Side-chain replacements in a minibinder against a Comamonadaceae thioesterase domain-containing protein

The target was a thioesterase domain-containing protein from Comamonadaceae.

Target sequence: MTPEELVQQHWKRRELPGFMGRAGPLWTRRDGDAWTYALLAEEAHLNPAGVVHGGALATLMDHAISSVAWEACARQPCLTLQLDTHFIGPVRAGQLAQARAQVVRRTGTLVFMRGEVAVEGSPVLAAQALMKVLAP

Starting binder sequence: GIEDELEFLRRVVSDDDIDHVKFDIDASLMYMYYQLPDELDEEDLRELKALIEAIRENDPDFADALEAFVERAKRRRR

Modelled complex:
């Protein structure tokens, strides 16, 4: 997968400030009624074993979870209290790792989230998270 | 710092499709006002106001939410 192919498939490259920008660039696309977040795997993302660092996938997953929680909670920021991940499969340079997230339940200021990172439809990371809605 | 955040905001607000990054716009304002409040000068504040007004043309509810956040953050500056 190349950046030009991503643009042709309606992905937008986002040059974000801060940590997500350092782990990125982030790619975003509207898929029906949901947002999909992606990293195009490059040499800079690899660990010494030659696969995308688990931390990079976790950063992508946390971003997707935080964005979805924000939208679901009246655009209030949410703090990640817990992010549980299972690393199911490798991601290699040239692959597009795609993250999606959904709200499982909101109870008061706590938001239970589920997420997945996939490559070509095959899961490579599964996640559950607990988020705290920050008071206005 | 502030210049990196403003550069990001200028880029995305001039793009017709801010829907991709509304979360990130909100996060940028939170970072600047909560973590870097002493680095925001009058010119920066004036530019942030103009950027919020540019957002209002496409999403007035989002612009209202950003303004509400800014007003709350001003009361917490110190």
């Amino acid at each position: 997968m190349t950046p030009e192919e991503l643009v042709q498939q309606h992905w937008k490259r986002r040059e974000l400030p801060g940590f997500m920008g350092r782990a990125g660039p982030l790619w975003t696309r509207r898929d029906g009624d949901a947002w999909t977040y992606a990293l195009l795997a490059e040499e800079a993302h690899l660990n010494p074993a030659g696969v995308v660092h688990g931390g990079a996938l976790a950063t992508l997953m946390d971003h997707a979870i935080s964005s979805v929680a924000w939208e679901a909670c009246a655009r209030q920021p949410c703090l990640t209290l817990q992010l549980d991940t299972h690393f199911i499969g490798p991601v290699r340079a040239g692959q597009l790792a795609q993250a999606r997230a959904q709200v499982v339940r909101r109870t008061g200021t706590l938001v239970f989230m589920r997420g997945e990172v996939a490559v070509e439809g095959s899961p490579v990371l599964a996640a559950q998270a607990l988020m705290k809605v920050l008071a206005p | 710092g502030i210049e990196d955040e403003l550069e990001f905001l200028r880029r995305v607000v001039s793009d017709d499709d801010i829907d991709h990054v509304k979360f990130d716009i909100d996060a940028s304002l939170m970072y600047m006002y909560y973590q870097l409040p002493d680095e925001l000068d009058e010119e920066d504040l004036r530019e942030l106001k103009a950027l919020i007004e540019a957002i209002r043309e496409n999403d007035p509810d989002f612009a209202d939410a950003l303004e509400a956040f800014v007003e709350r953050a001003k009361r917490r500056r110190r």

All structures and outcomes here were computed, and none was confirmed by experiment.

The first design made the replacement D26F in the binder's second helix, where D26 had rested against target W70 and hydrogen-bonded to it. The prediction flagged a gain in affinity, and D26F entered the running best. F26 gave up the hydrogen bond but lay against target W70, Q76 and P77, while elsewhere binder D17 gained a salt bridge to target K12. A flat, nonpolar ring probably suited the tryptophan and proline surfaces better than a small charged group did.

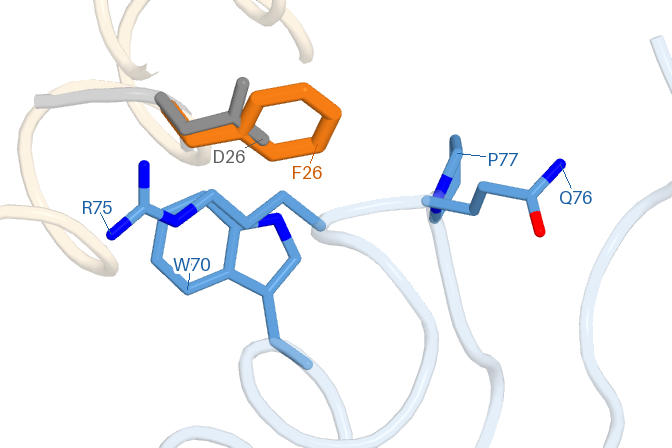
D26F beside target W70, R75, Q76 and P77, with the old side chain in gray, the new one in orange and target residues in blue. Dashes in these pictures mark polar contacts in a single prediction; the text counts only contacts that most of the models share.

D24E lengthened an acid in the same helix that had touched target L16 and hydrogen-bonded to target H63. Predicted binding moved in neither direction, and D24 stayed. E24 kept both interactions and leaned on H63 as well, so the site seemed to accommodate either length of acid.

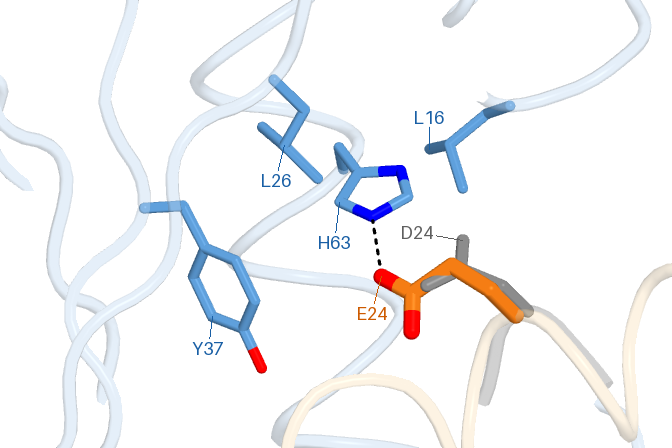
D24E with target L16, L26, Y37 and H63.

E5H changed a residue in the binder's first helix that had lain against target P17. Carrying it, the binder was predicted to bind like the running best, and the replacement was not kept. H5 met the same proline, a contact that apparently did not depend on a negative charge.

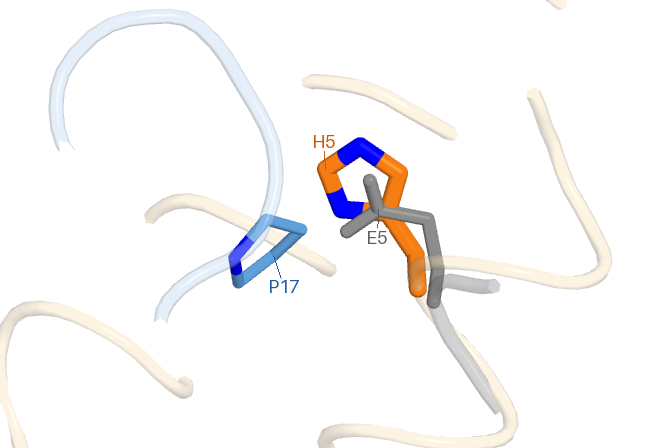
E5H next to target P17.

H20G removed a side chain from the binder loop between the first two helices. H20 had contacted target K12, R14, T28 and W35, with a hydrogen bond to T28. With the replacement, the target was expected to be held more tightly, and G20 joined F26 in the running best. The glycine only grazed target R14, T28, W35 and Y37, and binder R72 lost its contacts with target P77 and L134, although binder D17 now rested against K12. The contacts did not readily explain the gain. Glycine may have relieved crowding or allowed the loop a more comfortable backbone shape.

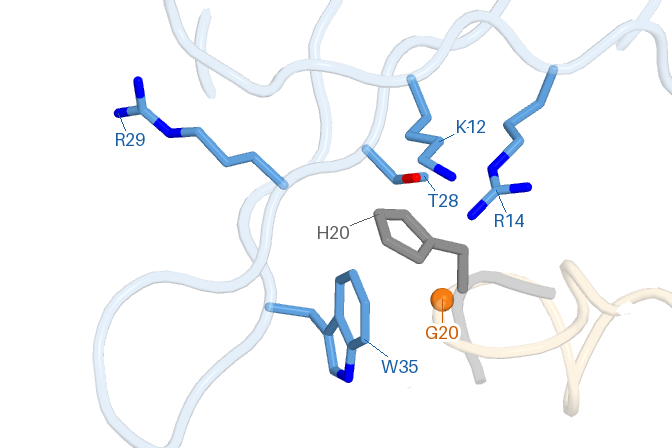
H20G among target K12, R14, T28, R29 and W35.

The next design modeled D4E in the first helix, where binder D4 had only brushed target P17. It appeared to leave predicted binding unaffected and was set aside. The longer E4 settled against P17 and hydrogen-bonded to the backbone of target G18, but these additions were evidently not enough to matter alone.

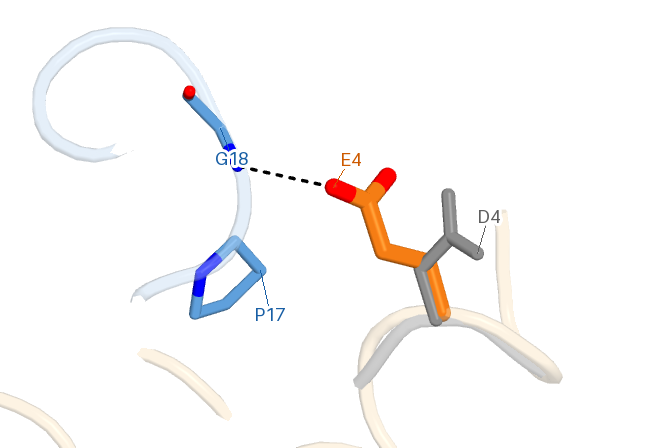
D4E near target P17 and G18.

E5M, F26W and M30F were made together. Binder E5 had touched target P17, F26 had lain against target W70 and P77, and M30, a turn further along the second helix, had also met P77. The set was flagged for a predicted loss of affinity and was dropped. M5 kept the P17 contact and W26 reached W70, Q76 and P77, but F30 hardly met P77. Two enlarged rings may have fitted poorly around that proline, though no single replacement could be blamed.

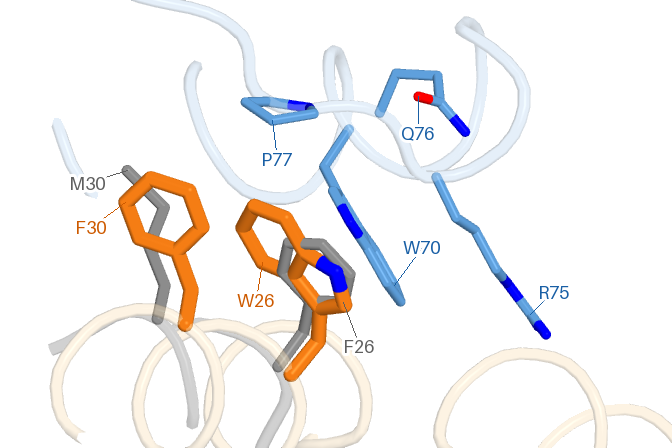
F26W and M30F with target W70, R75, Q76 and P77.

I18L altered a binder loop residue that had made no lasting contact with the target. Computed binding went down, and I18 was retained. L18 made no lasting contact either, so the interface offered no explanation. Isoleucine branches closer to the backbone than leucine, and it may have helped shape the loop for its neighbors.

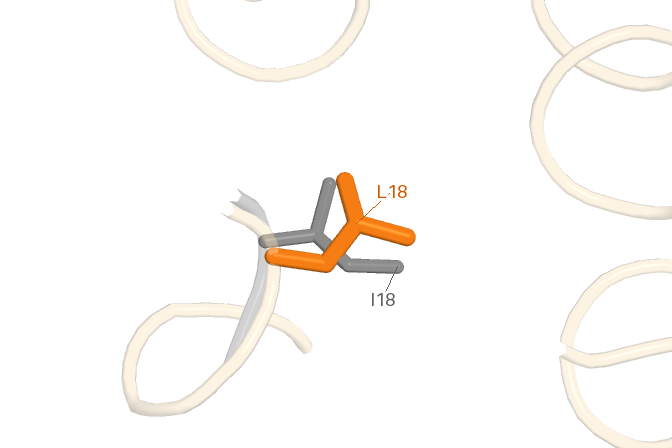
I18L, with no target residue close enough to be drawn.

M30Q put a polar side chain of similar length where binder M30 had rested on target P77. This binder was predicted to bind about as well as the running best, which stayed unchanged. Q30 still lay against P77, suggesting that a flexible chain could supply this contact without being wholly nonpolar.

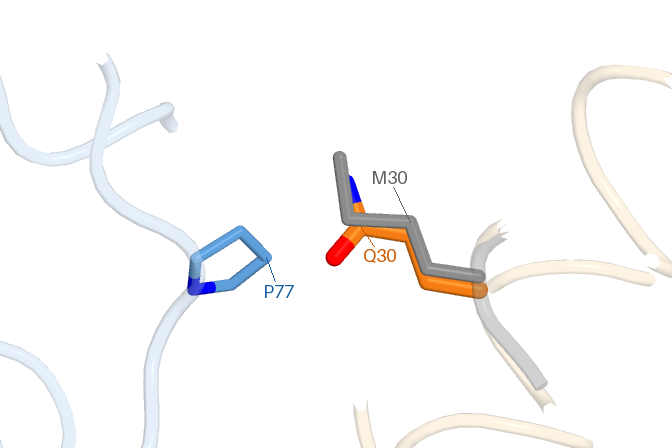
M30Q beside target P77.

Another design combined D17L, D19S and F23L. In the binder loop, D17 had touched target K12 and formed salt bridges to K12 and R14, D19 had rested on target W35, and both had hydrogen-bonded to R14 through their backbones. Binder F23, in the second helix, had sat against target H63, S66, S67 and W70. With these replacements, the target was expected to be held far more weakly, and they were discarded. The binder could not be placed reliably, so no new contacts could be read. Losing two acids near a basic patch while shrinking a well-seated ring plausibly disturbed both regions, but the effects could not be separated.

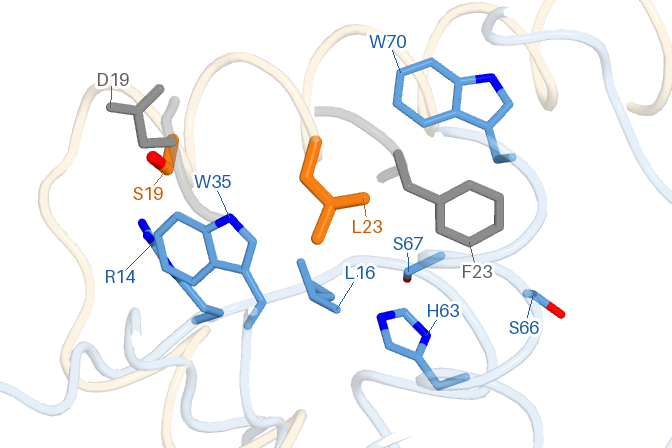
F23L and D19S, laid onto the earlier design's pose, with target R14, L16, W35, H63, S66, S67 and W70.

D17E was then modeled alone, lengthening the binder acid that had paired with target K12 and R14. It appeared to make little difference to predicted binding, and D17 stayed. E17 kept only the backbone hydrogen bond to R14. Those particular salt bridges therefore seemed dispensable, at least while the backbone contact and a nearby negative charge remained.

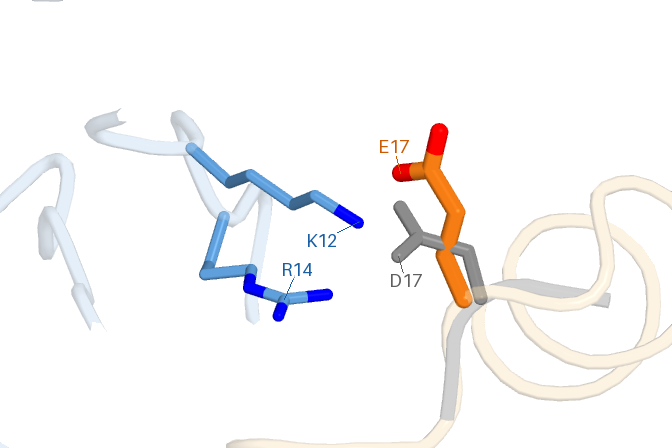
D17E with target K12 and R14.

R11K, D19Y and F26W came as a group. Binder R11, in the first helix, had hydrogen-bonded to the backbone of target E15, D19 had engaged target R14 and W35, and F26 had covered target W70 and P77. The prediction flagged an affinity loss, and none was carried forward. Y19 and W26 preserved their predecessors' contacts, but K11 had no stable partner and binder M30 came away from P77. The missing hydrogen bond or the lost acid could have contributed. So could the bulk of W26, since this design and the earlier one containing it both loosened the contact between position 30 and P77.

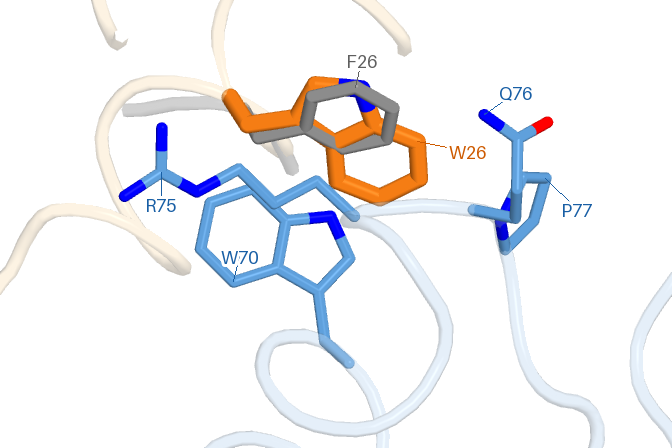
F26W against target W70, R75, Q76 and P77.

F26L exchanged the binder ring that lay on target W70 and P77 for a branched aliphatic side chain. The direction of predicted binding was downward, so F26 remained. L26 touched W70 and R75 but no longer P77, and binder K22 and F62 both lost contact with W70. This single replacement suggested that nonpolar character was not sufficient, and that the phenyl ring's shape and reach helped organize the packing around W70.

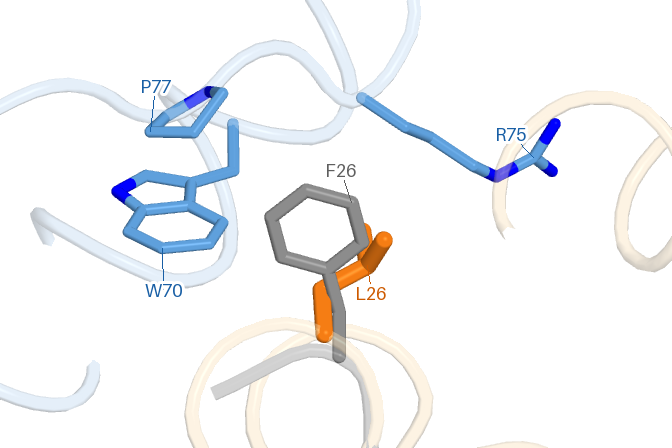
F26L with target W70, R75 and P77.

E5Q, F26Q and Y31A were introduced together. Binder E5 had touched target P17 and F26 had spanned target W70 and P77, whereas Y31, in the second helix, had no persistent target contact. Carrying all three, the binder was predicted to bind worse than the running best, and they were left behind. Q5 stayed on P17 and A31 made no lasting contact. Q26 touched W70 and hydrogen-bonded to it and to the backbone of target R75, but lost P77. As with the original aspartate, polar bonding seemed a poor substitute for the ring, although the other replacements may have shared in the loss.

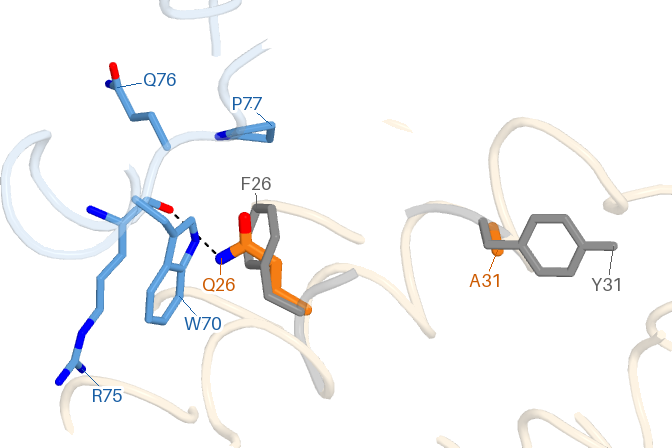
F26Q and Y31A, with target W70, R75, Q76 and P77.

F23Q replaced the binder ring seated against H63, S66, S67 and W70 on a target helix. Were it adopted, the target was expected to be held more weakly, so F23 was kept. Q23 reached only S67 and W70, and neighboring binder D24 lost its hydrogen bond to H63. The ring probably both covered this stretch of helix and helped keep D24 in position.

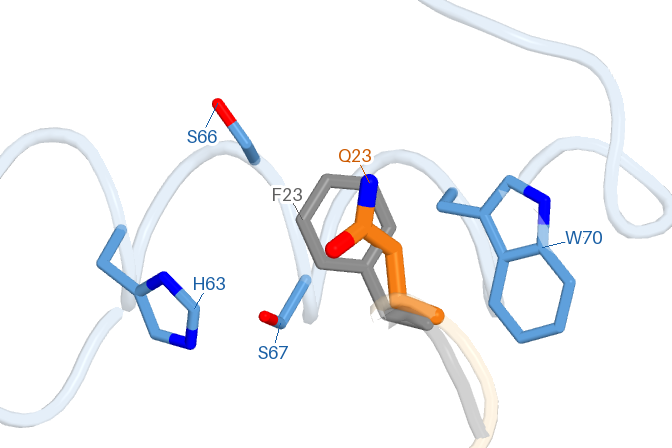
F23Q facing target H63, S66, S67 and W70.

R11A, D17R and G20Y were modeled in one design. Binder R11 had bonded to the backbone of target E15, D17 had paired with target K12 and R14, and G20 had sat lightly by target R14, T28, W35 and Y37. The combination appeared to impair predicted binding severely and was not kept. No trustworthy arrangement of the complex emerged. Arginine would have brought positive charge toward K12 and R14, tyrosine would have restored bulk where removing it had helped, and alanine could not have made the side-chain bond to E15. Any of these might have contributed.

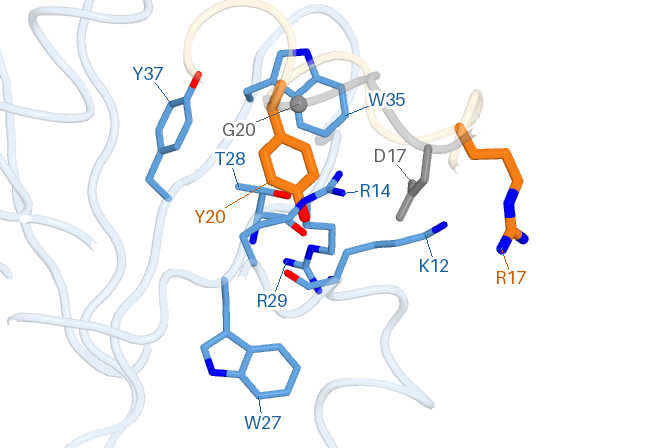
G20Y and D17R, laid onto the earlier design's pose, with target K12, R14, W27, T28, R29, W35 and Y37.

D4E, E5Y and M30R were combined. Binder D4 had skimmed target P17, E5 had rested against it, and M30 had lain on target P77. The prediction flagged an affinity gain, and all three entered the running best. E4 contacted P17, hydrogen-bonded to the backbone of target G18 and formed a salt bridge with target R22. Y5 stayed on P17, while R30 kept the P77 contact and added a hydrogen bond to the backbone of target A135. Arginine's long stem and polar tip plausibly suited that spot. Because D4E alone had changed little, the gain probably needed Y5, R30 or the combination, but none could be credited individually.

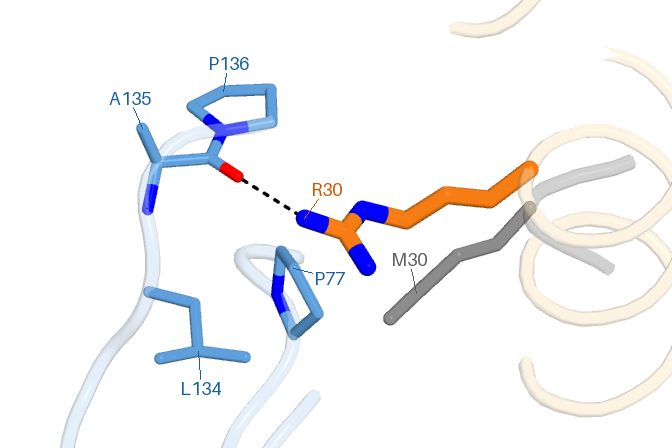
M30R with target P77, L134, A135 and P136.

That design was the best overall. It carried D4E, E5Y, H20G, D26F and M30R, had a confidently modeled interface, and was predicted to bind far better than the starting binder.

Final binder sequence: GIEEYLEFLRRVVSDDDIDGVKFDIFASLRYMYYQLPDELDEEDLRELKALIEAIRENDPDFADALEAFVERAKRRRR

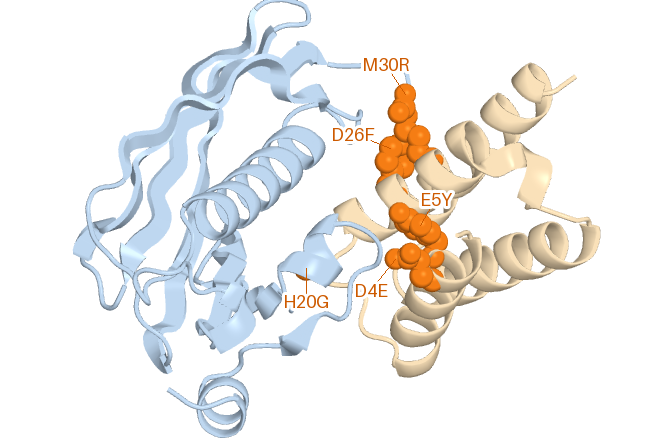
The whole final complex, with the target in pale blue, the binder in pale orange and side chains that differ from the start as orange spheres.

Taken together, the predictions favored phenylalanine at binder positions 23 and 26, on the target surface formed by H63, S66, S67, W70 and P77. Glutamine at 23 and leucine or aspartate at 26 were less favorable, as were the combinations containing tryptophan or glutamine at 26. Either acid served at binder position 24, opposite target H63. The binder loop facing target K12, R14 and W35 did best with glycine at 20, isoleucine at 18 and acids retained at 17 and 19, with backbone hydrogen bonds to R14. The largest predicted losses came from combinations that removed the acid at 17, one also shrinking F23 and the other putting bulk back at 20.

Around these positions, the favored binder covered target L16 and P17 with F8, bonded to the target's E15 backbone through R11, and met target P136 with Y34, F69 and R72, though none of these was tested alone. The predictions preferred E4, Y5 and R30 as a set, with a long acid reaching target G18 and R22, a ring on P17, and a flexible chain lying across P77 to reach A135. They gave no reason to add contacts for their own sake, since extra hydrogen bonds sometimes changed nothing and removing a well-connected histidine improved predicted binding.